# Swap by swap on a minibinder for a DUF4188 domain-containing protein

Target, a DUF4188 domain-containing protein: MSARRVQGWVPDFSGYPDLVVMYLGMRVRSLRGLKTAIFIGPPIDRAGAARPDGLLHYENRIVYQFFPFHVGMRWYWRDMESLEAWARTEPHRTWWMRFTQDAQGVGIWHETYHMRGGMEAIYTTPDTHPGFGGFMPVMPARGTMASRHQHHAASDLSDLPEPSGPERDAA

Starting binder: PRLRLLSREVREYELGDERVESAVEIYRDEDTGDIYIFMAQRELDTGEIIVLVFVNGDVVVTNLEELRRFLRELL

Predicted complex (target, then binder):
């Protein structure tokens, strides 16, 4: 009955009303494709490090699987206008033109998420997390998260892992 | 460094019309906590091999010459 509750942590989205997230993956479809995936990394890192106007945060080299190799990234933009302005310039313009003429042994996919309608995240530790937690303040979740289907009476708490780390406050 | 093997996996599969053998080994350096991922992929018809090494998510080796140098310095 007296069990340690898992403390939820959420990002403070209030500073990011127009946020756009670009989520991208590159699947290796040939040996040539593995070379492609290896060698595009440094130019992409340099493009993010240049801090284009409106780029809030970026995460490269997300490995989805090894067999076959599938790697991706998430780039976080202030708004859609800043993303589109960047996409029309170098180096992205040339990368895209090359890909449309020659897939280079890979497949790629993009997903673009817009803040309109809201975004949500939950973390079960106060650690620094990738994603929104990498650049937004995070704070303890309120009990209003109870609107999820998964909340139950305290009698089921024996199945939950206990938190162990120190926490950081967002306040 | 004191590398502890965490995982080793080898698979054979088709990538389009190519048959490949791929291997991944993951190690932890017990002194630093660094994670090393060694990848090799061999195309079975040609024998072509590509190797990669990641340390904490950063690519540090992209070919056999770099691998040999990397391993020499690791000793």
């Amino acid at each position: 009955m007296s069990a340690r509750r898992v403390q939820g942590w959420v990002p403070d989205f209030s500073g990011y009303p127009d946020l756009v997230v670009m989520y991208l993956g590159m699947r290796v479809r040939s040996l040539r494709g593995l070379k492609t995936a290896i060698f595009i990394g440094p130019p992409i890192d340099r493009a993010g490090a240049a801090r284009p106007d409106g780029l809030l945060h970026y995460e490269n080299r997300i490995v989805y699987q090894f067999f076959p190799f599938h790697v991706g990234m998430r780039w976080y933009w202030r708004d859609m206008e800043s993303l589109e302005a960047w996409a029309r310039t170098e180096p992205h313009r040339t990368w895209w033109m090359r890909f449309t003429q020659d897939a280079q042994g890979v497949g790629i996919w993009h997903e673009t998420y817009h803040m309109r309608g809201g975004m949500e995240a939950i973390y079960t530790t106060p650690d620094t997390h990738p994603g929104f937690g990498g650049f937004m303040p995070v704070m303890p979740a309120r009990g209003t998260m109870a609107s999820r289907h998964q909340h139950h009476a305290a009698s089921d708490l024996s199945d939950l892992p206990e938190p162990s780390g120190p926490e950081r406050d967002a306040a | 460094p004191r590398l502890r093997l965490l995982s080793r996996e080898v698979r054979e599969y088709e990538l389009g019309d190519e048959r490949v053998e791929s291997a991944v080994e993951i190690y932890r350096d017990e002194d630093t906590g660094d994670i090393y991922i060694f990848m090799a992929q061999r195309e079975l018809d040609t024998g072509e091999i590509i190797v990669l090494v990641f340390v904490n998510g950063d690519v540090v080796v992209t070919n056999l010459e770099e691998l040999r140098r990397f391993l020499r310095e690791l000793l």

The structures and all effects on binding described here were computed, not measured.

## The Phe67 patch and the Arg61 edge

The first mutant changed the binder's arginine 11 to isoleucine and glycine 57 to phenylalanine. Arg11 had rested on the target's Phe67, while Gly57, in a loop, grazed its Arg61. The pair was predicted to impair binding. No reliable bound arrangement emerged, and either swap could have been responsible.

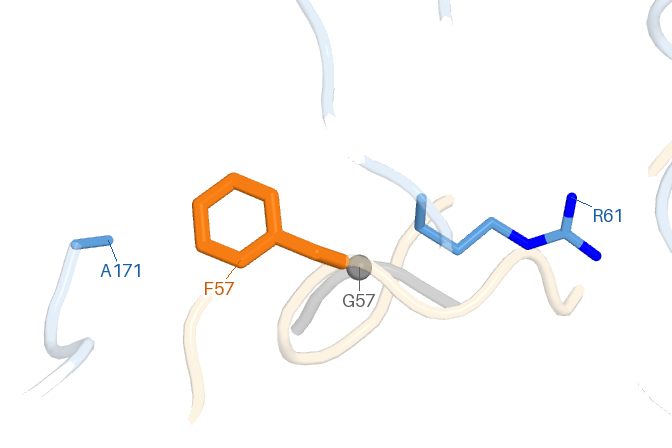
Glycine 57 to phenylalanine with target Arg61 and Ala171; close-ups show the old side chain in gray, the new in orange and target residues in blue. The close-ups each come from a single predicted structure, whose polar contacts are dashed; a bond that most other predictions lack is treated as absent in the text.

Next came threonine 62 to serine, at a loop position lying against the target's Ile38. Predicted binding hardly moved. Serine only brushed Ile38 and Phe39, and the salt bridge from binder Asp58 to target Arg61 disappeared, so neither that bridge nor the threonine methyl seemed essential.

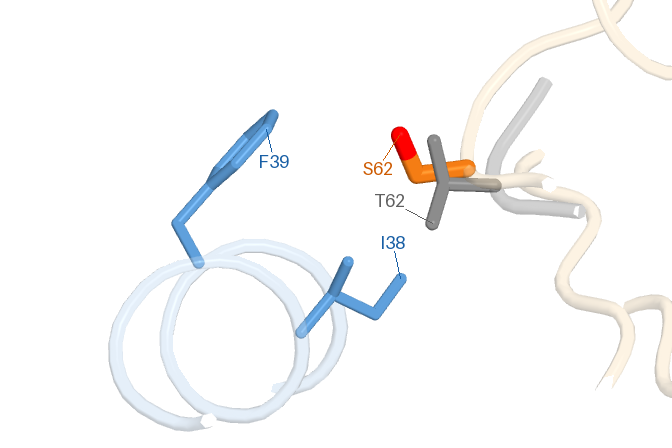
Threonine 62 to serine, with target Ile38 and Phe39.

Glycine 57 to asparagine revisited the loop beside the target's Arg61. This swap was predicted to improve binding, and the mutant became the parent. Asn57 hydrogen-bonded to the backbone of target Asn60 and used its own backbone to bond to Arg61. These bonds plausibly outweighed the loss of the Asp58 salt bridge.

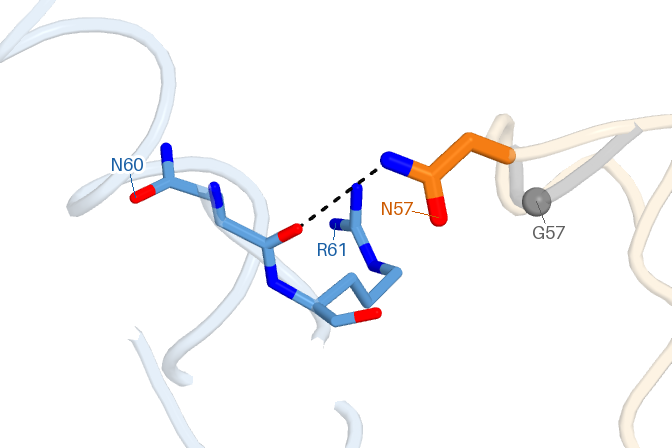
Glycine 57 to asparagine, with target Asn60 and Arg61.

## The aromatic loop and the Leu31 to Ile38 helix

Isoleucine 37 to methionine came with glutamate 48 to tyrosine. Ile37 had touched the target's Phe66, and Glu48 had leaned on its Leu31 while pairing with Lys35. Together they were predicted to impair binding. The complex could not be modelled with confidence, leaving the cause unresolved.

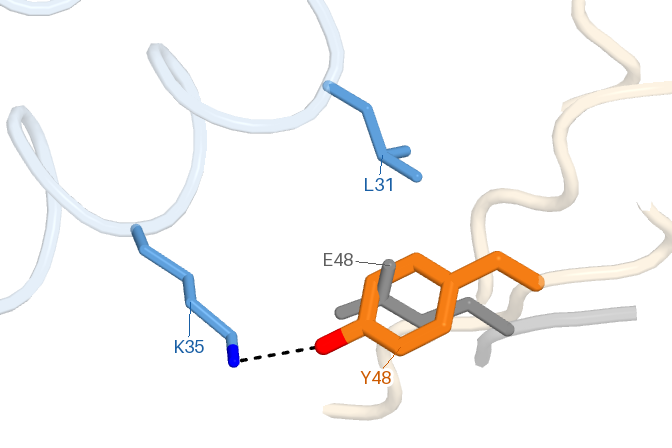
Glutamate 48 to tyrosine, with target Leu31 and Lys35.

Tyrosine 13 to valine replaced a first-strand ring that covered the target's Phe67 and Pro68. The prediction was impaired binding. Valine still reached both, but binder Gln41 lost target Leu31, and Asn57 lost its bond to target Asn60. A short, branched side chain probably covered these rings less fully.

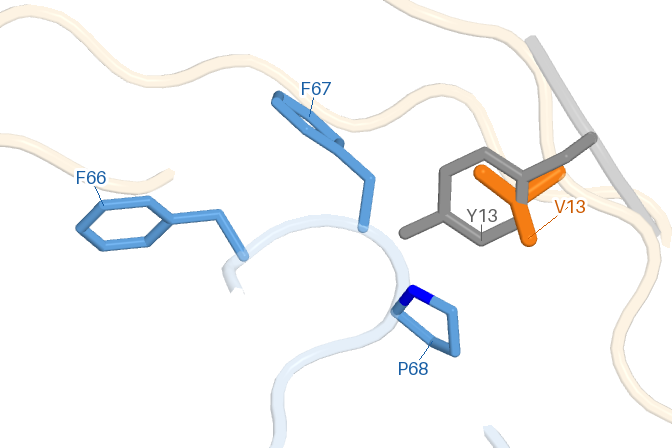
Tyrosine 13 to valine, with target Phe66, Phe67 and Pro68.

On the fourth strand, isoleucine 50 to valine was combined with leucine 52 to alanine. Ile50 had met the target's Leu31, Leu34 and Lys35, and Leu52 its Ile38. This mutant was predicted to improve binding greatly and took over as parent. Both smaller residues kept their partners, while binder Val59 gained target Pro42 and Asn57 settled against Arg61. Less bulk may have let the sheet sit closer to the helix, though neither swap was tested alone. The gain came despite Glu48 losing its salt bridge and binder Asp58 approaching the like-charged target Asp45.

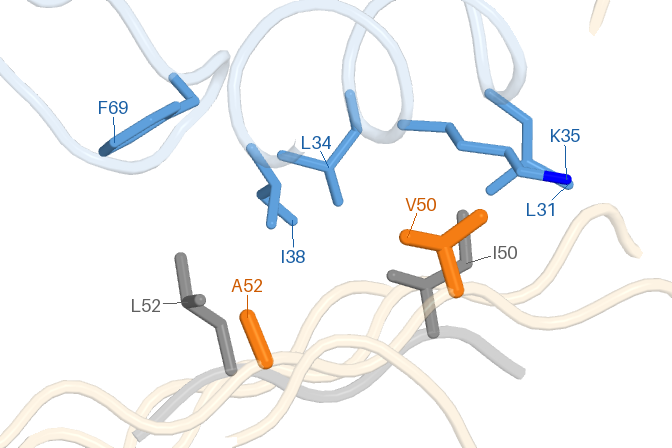
Isoleucine 50 to valine and leucine 52 to alanine, with target Leu31, Leu34, Lys35, Ile38 and Phe69.

## The Ser30 end and the Arg61 edge

Glutamate 18 to tryptophan was paired with valine 59 to alanine. Glu18 had touched the target's Ser30 and hydrogen-bonded to the backbone of Leu31; Val59 had touched its Pro42. Predicted binding was severely impaired. Trp18 lay along target residues 29 to 31 without the hydrogen bond, Ala59 left Pro42, and binder Leu15 lost target Val28. Losses at either end could explain the result.

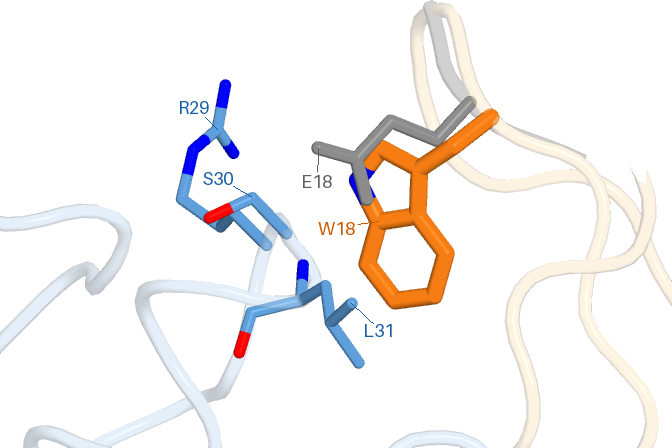
Glutamate 18 to tryptophan, with target Arg29, Ser30 and Leu31.

The next mutant took phenylalanine 54 to tyrosine and asparagine 57 to glycine. Both old residues had pressed against the target's Arg61, with Asn57 also bonding to it through the backbone. The combination was predicted to improve binding and was carried forward. Tyr54 lightly touched target Ile38 and Phe69, Gly57 kept the backbone bond, and the Asp58 salt bridge returned. Arg61 may have been freed to pair with Asp58. The swaps were not separated, but asparagine's earlier advantage apparently depended on its surroundings.

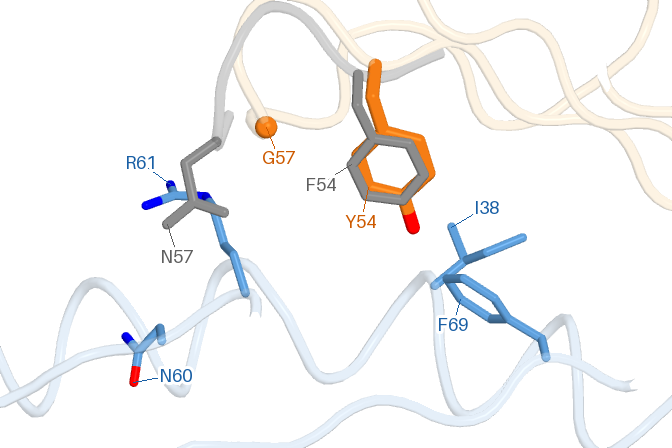
Asparagine 57 to glycine and phenylalanine 54 to tyrosine, with target Ile38, Asn60, Arg61 and Phe69.

Glutamate 18 to aspartate shortened the acid that met the target's Ser30 and Leu31 backbone. That alone was predicted to impair binding. The hydrogen bond survived, but the Ser30 contact did not, suggesting that glutamate's reach mattered and the same charge was not enough.

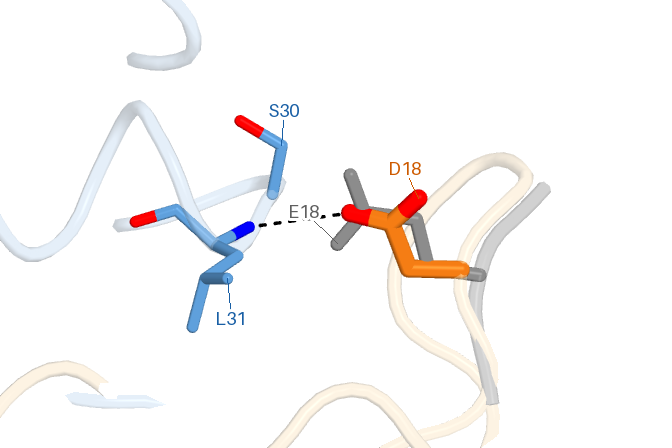
Glutamate 18 to aspartate, with target Ser30 and Leu31.

## Across the central sheet

Glutamine 41 to threonine and valine 59 to leucine altered residues facing the target's Leu31 and Leu34, and its Pro42, respectively. Binding was predicted to stay about the same, so the parent was kept. Thr41 held both leucines, Leu59 added target Ile38, and binder Asp58 moved away from target Asp45. Those apparent gains did not register, and the contacts do not explain why.

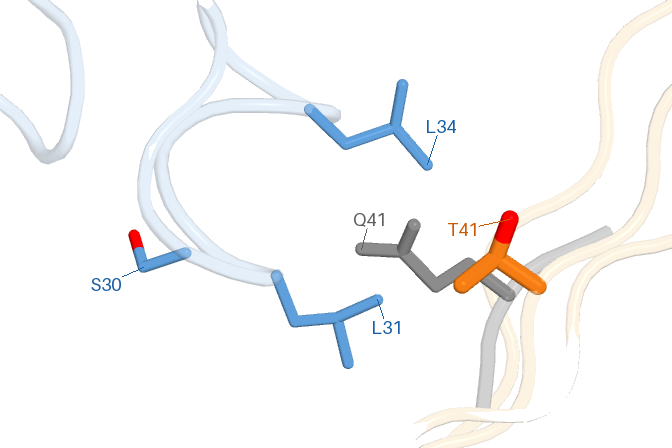
Glutamine 41 to threonine, with target Ser30, Leu31 and Leu34.

Tyrosine 13 to histidine accompanied glutamate 18 to arginine, changing the cover on the target's Phe67 and Pro68 and the partner of its Ser30 and Leu31. The mutant was predicted to impair binding badly. It gave no trustworthy complex. Arginine cannot accept a hydrogen bond as glutamate does, and histidine is smaller and more polar than tyrosine, so both were suspects.

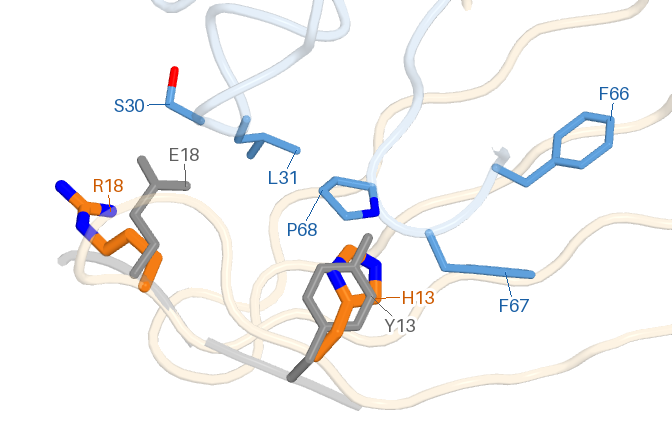
Tyrosine 13 to histidine and glutamate 18 to arginine, with target Ser30, Leu31, Phe66, Phe67 and Pro68.

Glutamine 41 to threonine, facing the target's Leu31 and Leu34, was then combined with valine 61 to alanine, where the binder had no lasting target contact. No real change in binding was predicted. Thr41 kept its partners and Ala61 stayed clear. A new backbone hydrogen bond between binder Gly16 and target Arg29 brought no evident benefit.

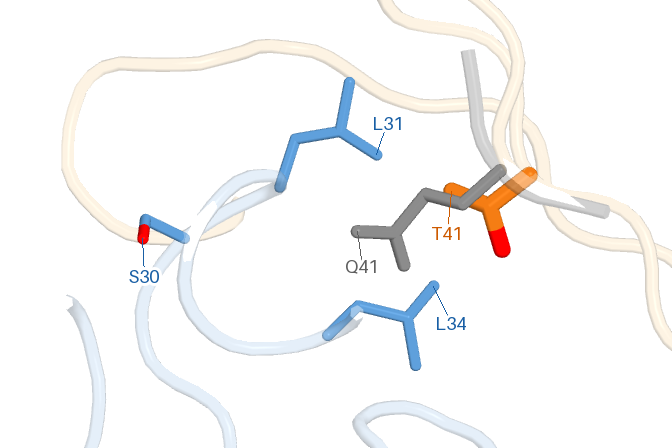
Glutamine 41 to threonine, with target Ser30, Leu31 and Leu34.

Isoleucine 26 to methionine and valine 51 to leucine involved residues that merely skimmed the target's Phe66 and Ile38, respectively. Predicted binding remained level with the parent's. Met26 made no consistent contact and Leu51 stayed marginal, so both were probably too peripheral to matter.

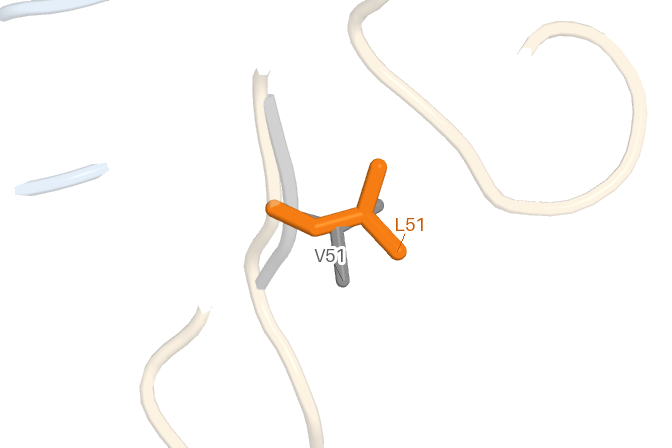
Valine 51 to leucine, with no target residue near enough to draw.

Another mutant changed glutamate 43 to leucine and alanine 52 to tyrosine, which had contacted the target's Leu31 and Ile38, respectively. The predicted result was a large impairment of binding. No dependable binding geometry was found. A tyrosine ring could have crowded the helix where alanine had fitted, although Leu43 could not be ruled out.

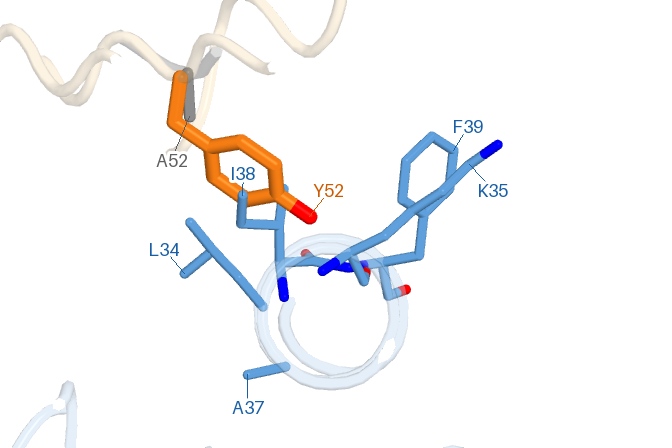
Alanine 52 to tyrosine, laid onto the parent's pose, with target Leu34, Lys35, Ala37, Ile38 and Phe39.

## The two hydrophobic patches

Tyrosine 13 to methionine was made alongside alanine 23 to phenylalanine. Tyr13 had covered the target's Phe67 and Pro68, whereas Ala23 only grazed Phe67. The pair left predicted binding essentially unchanged. Met13 kept both contacts and Phe23 remained on the fringe; binder Gln41 gained a bond to the target's Ser30 backbone, and Leu15 lost Val28. Set against the valine result, this suggested that position 13 needed hydrophobic reach more than a ring.

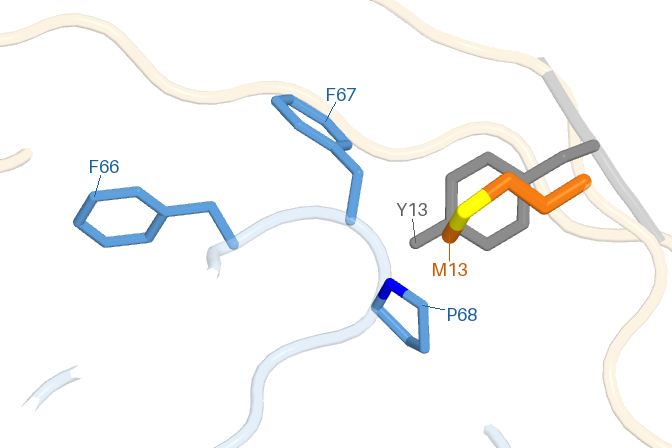
Tyrosine 13 to methionine, with target Phe66, Phe67 and Pro68.

Glutamine 41 to threonine, over the target's Leu31 and Leu34, was also tried alone. It was predicted neither to improve nor to impair binding appreciably. Threonine kept both contacts and seemed an adequate substitute. The salt bridge from binder Glu48 to target Lys35 reappeared, as it had in several neutral and poorer mutants.

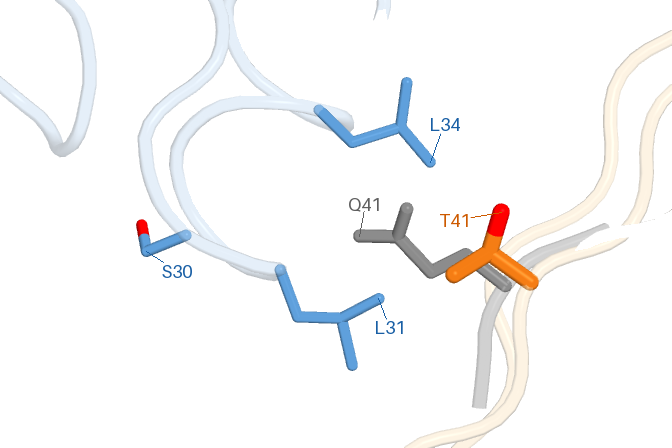
Glutamine 41 to threonine, with target Ser30, Leu31 and Leu34.

Glutamate 48 to glutamine removed the charge from a residue that, in this parent, touched only the target's Leu31. Binding was predicted to be much as before. Gln48 made only glancing contact, another sign that this position's charge contributed little.

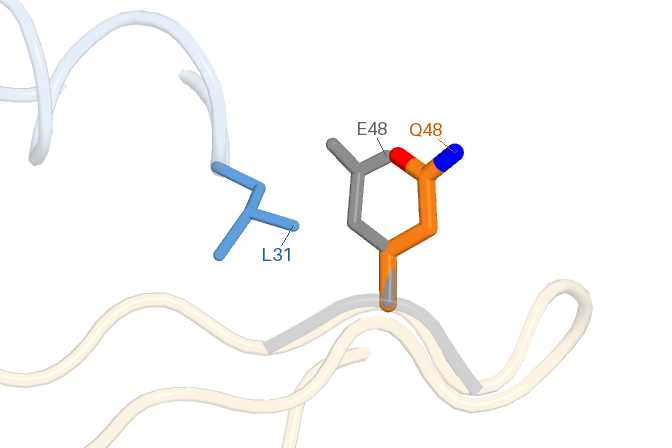
Glutamate 48 to glutamine, with target Leu31.

Valine 24 to tryptophan went with valine 50 to phenylalanine. Val24 had sat against the target's Phe66 and Phe67, and Val50 against its Leu31, Leu34 and Lys35. These swaps were predicted to impair binding sharply. Trp24 added target Phe69, and Phe50 traded Leu31 for Ile38 and Phe39. However, binder Ile37 and Met39 both lost target Phe66, and Met39 also lost Phe69. One or both rings probably displaced neighbors that had fitted well.

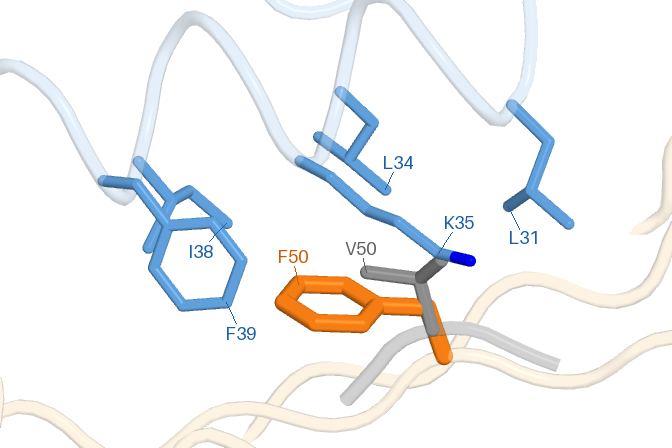
Valine 50 to phenylalanine, with target Leu31, Leu34, Lys35, Ile38 and Phe39.

## What this target wants from a binder

The best design differed from the start by isoleucine 50 to valine, leucine 52 to alanine and phenylalanine 54 to tyrosine, with position 57 back at glycine. It was predicted to bind far better, through a confidently modelled interface.

Final binder: PRLRLLSREVREYELGDERVESAVEIYRDEDTGDIYIFMAQRELDTGEIVVAVYVNGDVVVTNLEELRRFLRELL

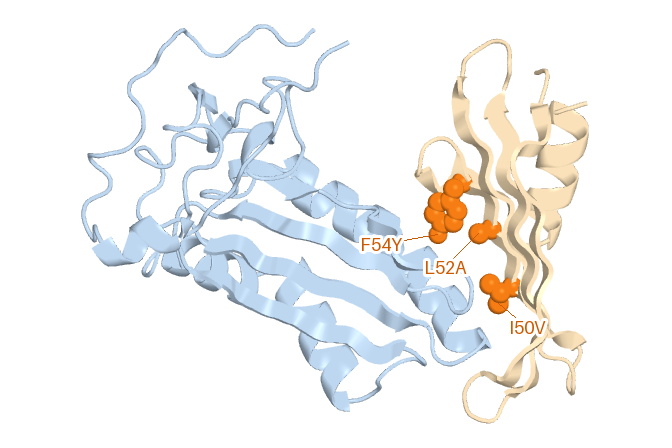
The final complex, with the target pale blue, the binder pale orange and side chains that differ from the start as orange spheres.

The predictions favored small hydrophobic side chains at binder positions 50 and 52, against the target's Leu31 to Ile38 helix. The target's Phe66 to Phe69 loop was covered by binder Val24, Ile37, Met39 and the first strand, where position 13 favored a large, mostly nonpolar residue such as tyrosine or possibly methionine.

At the edges, they favored glutamate at binder position 18, reaching target Ser30 and the Leu31 backbone, and a loop whose residue 57 backbone bonded to target Arg61. Valine or leucine at 59 kept contact with target Pro42, while position 41 accepted threonine and 48 accepted glutamine.

The predictions argued against shortening binder residues 13 or 18, or chasing the salt bridge to target Lys35. Mutants with new aromatic rings at 18, 24, 48, 50, 52 or 57 also fared poorly, although each of those rings arrived with a second swap.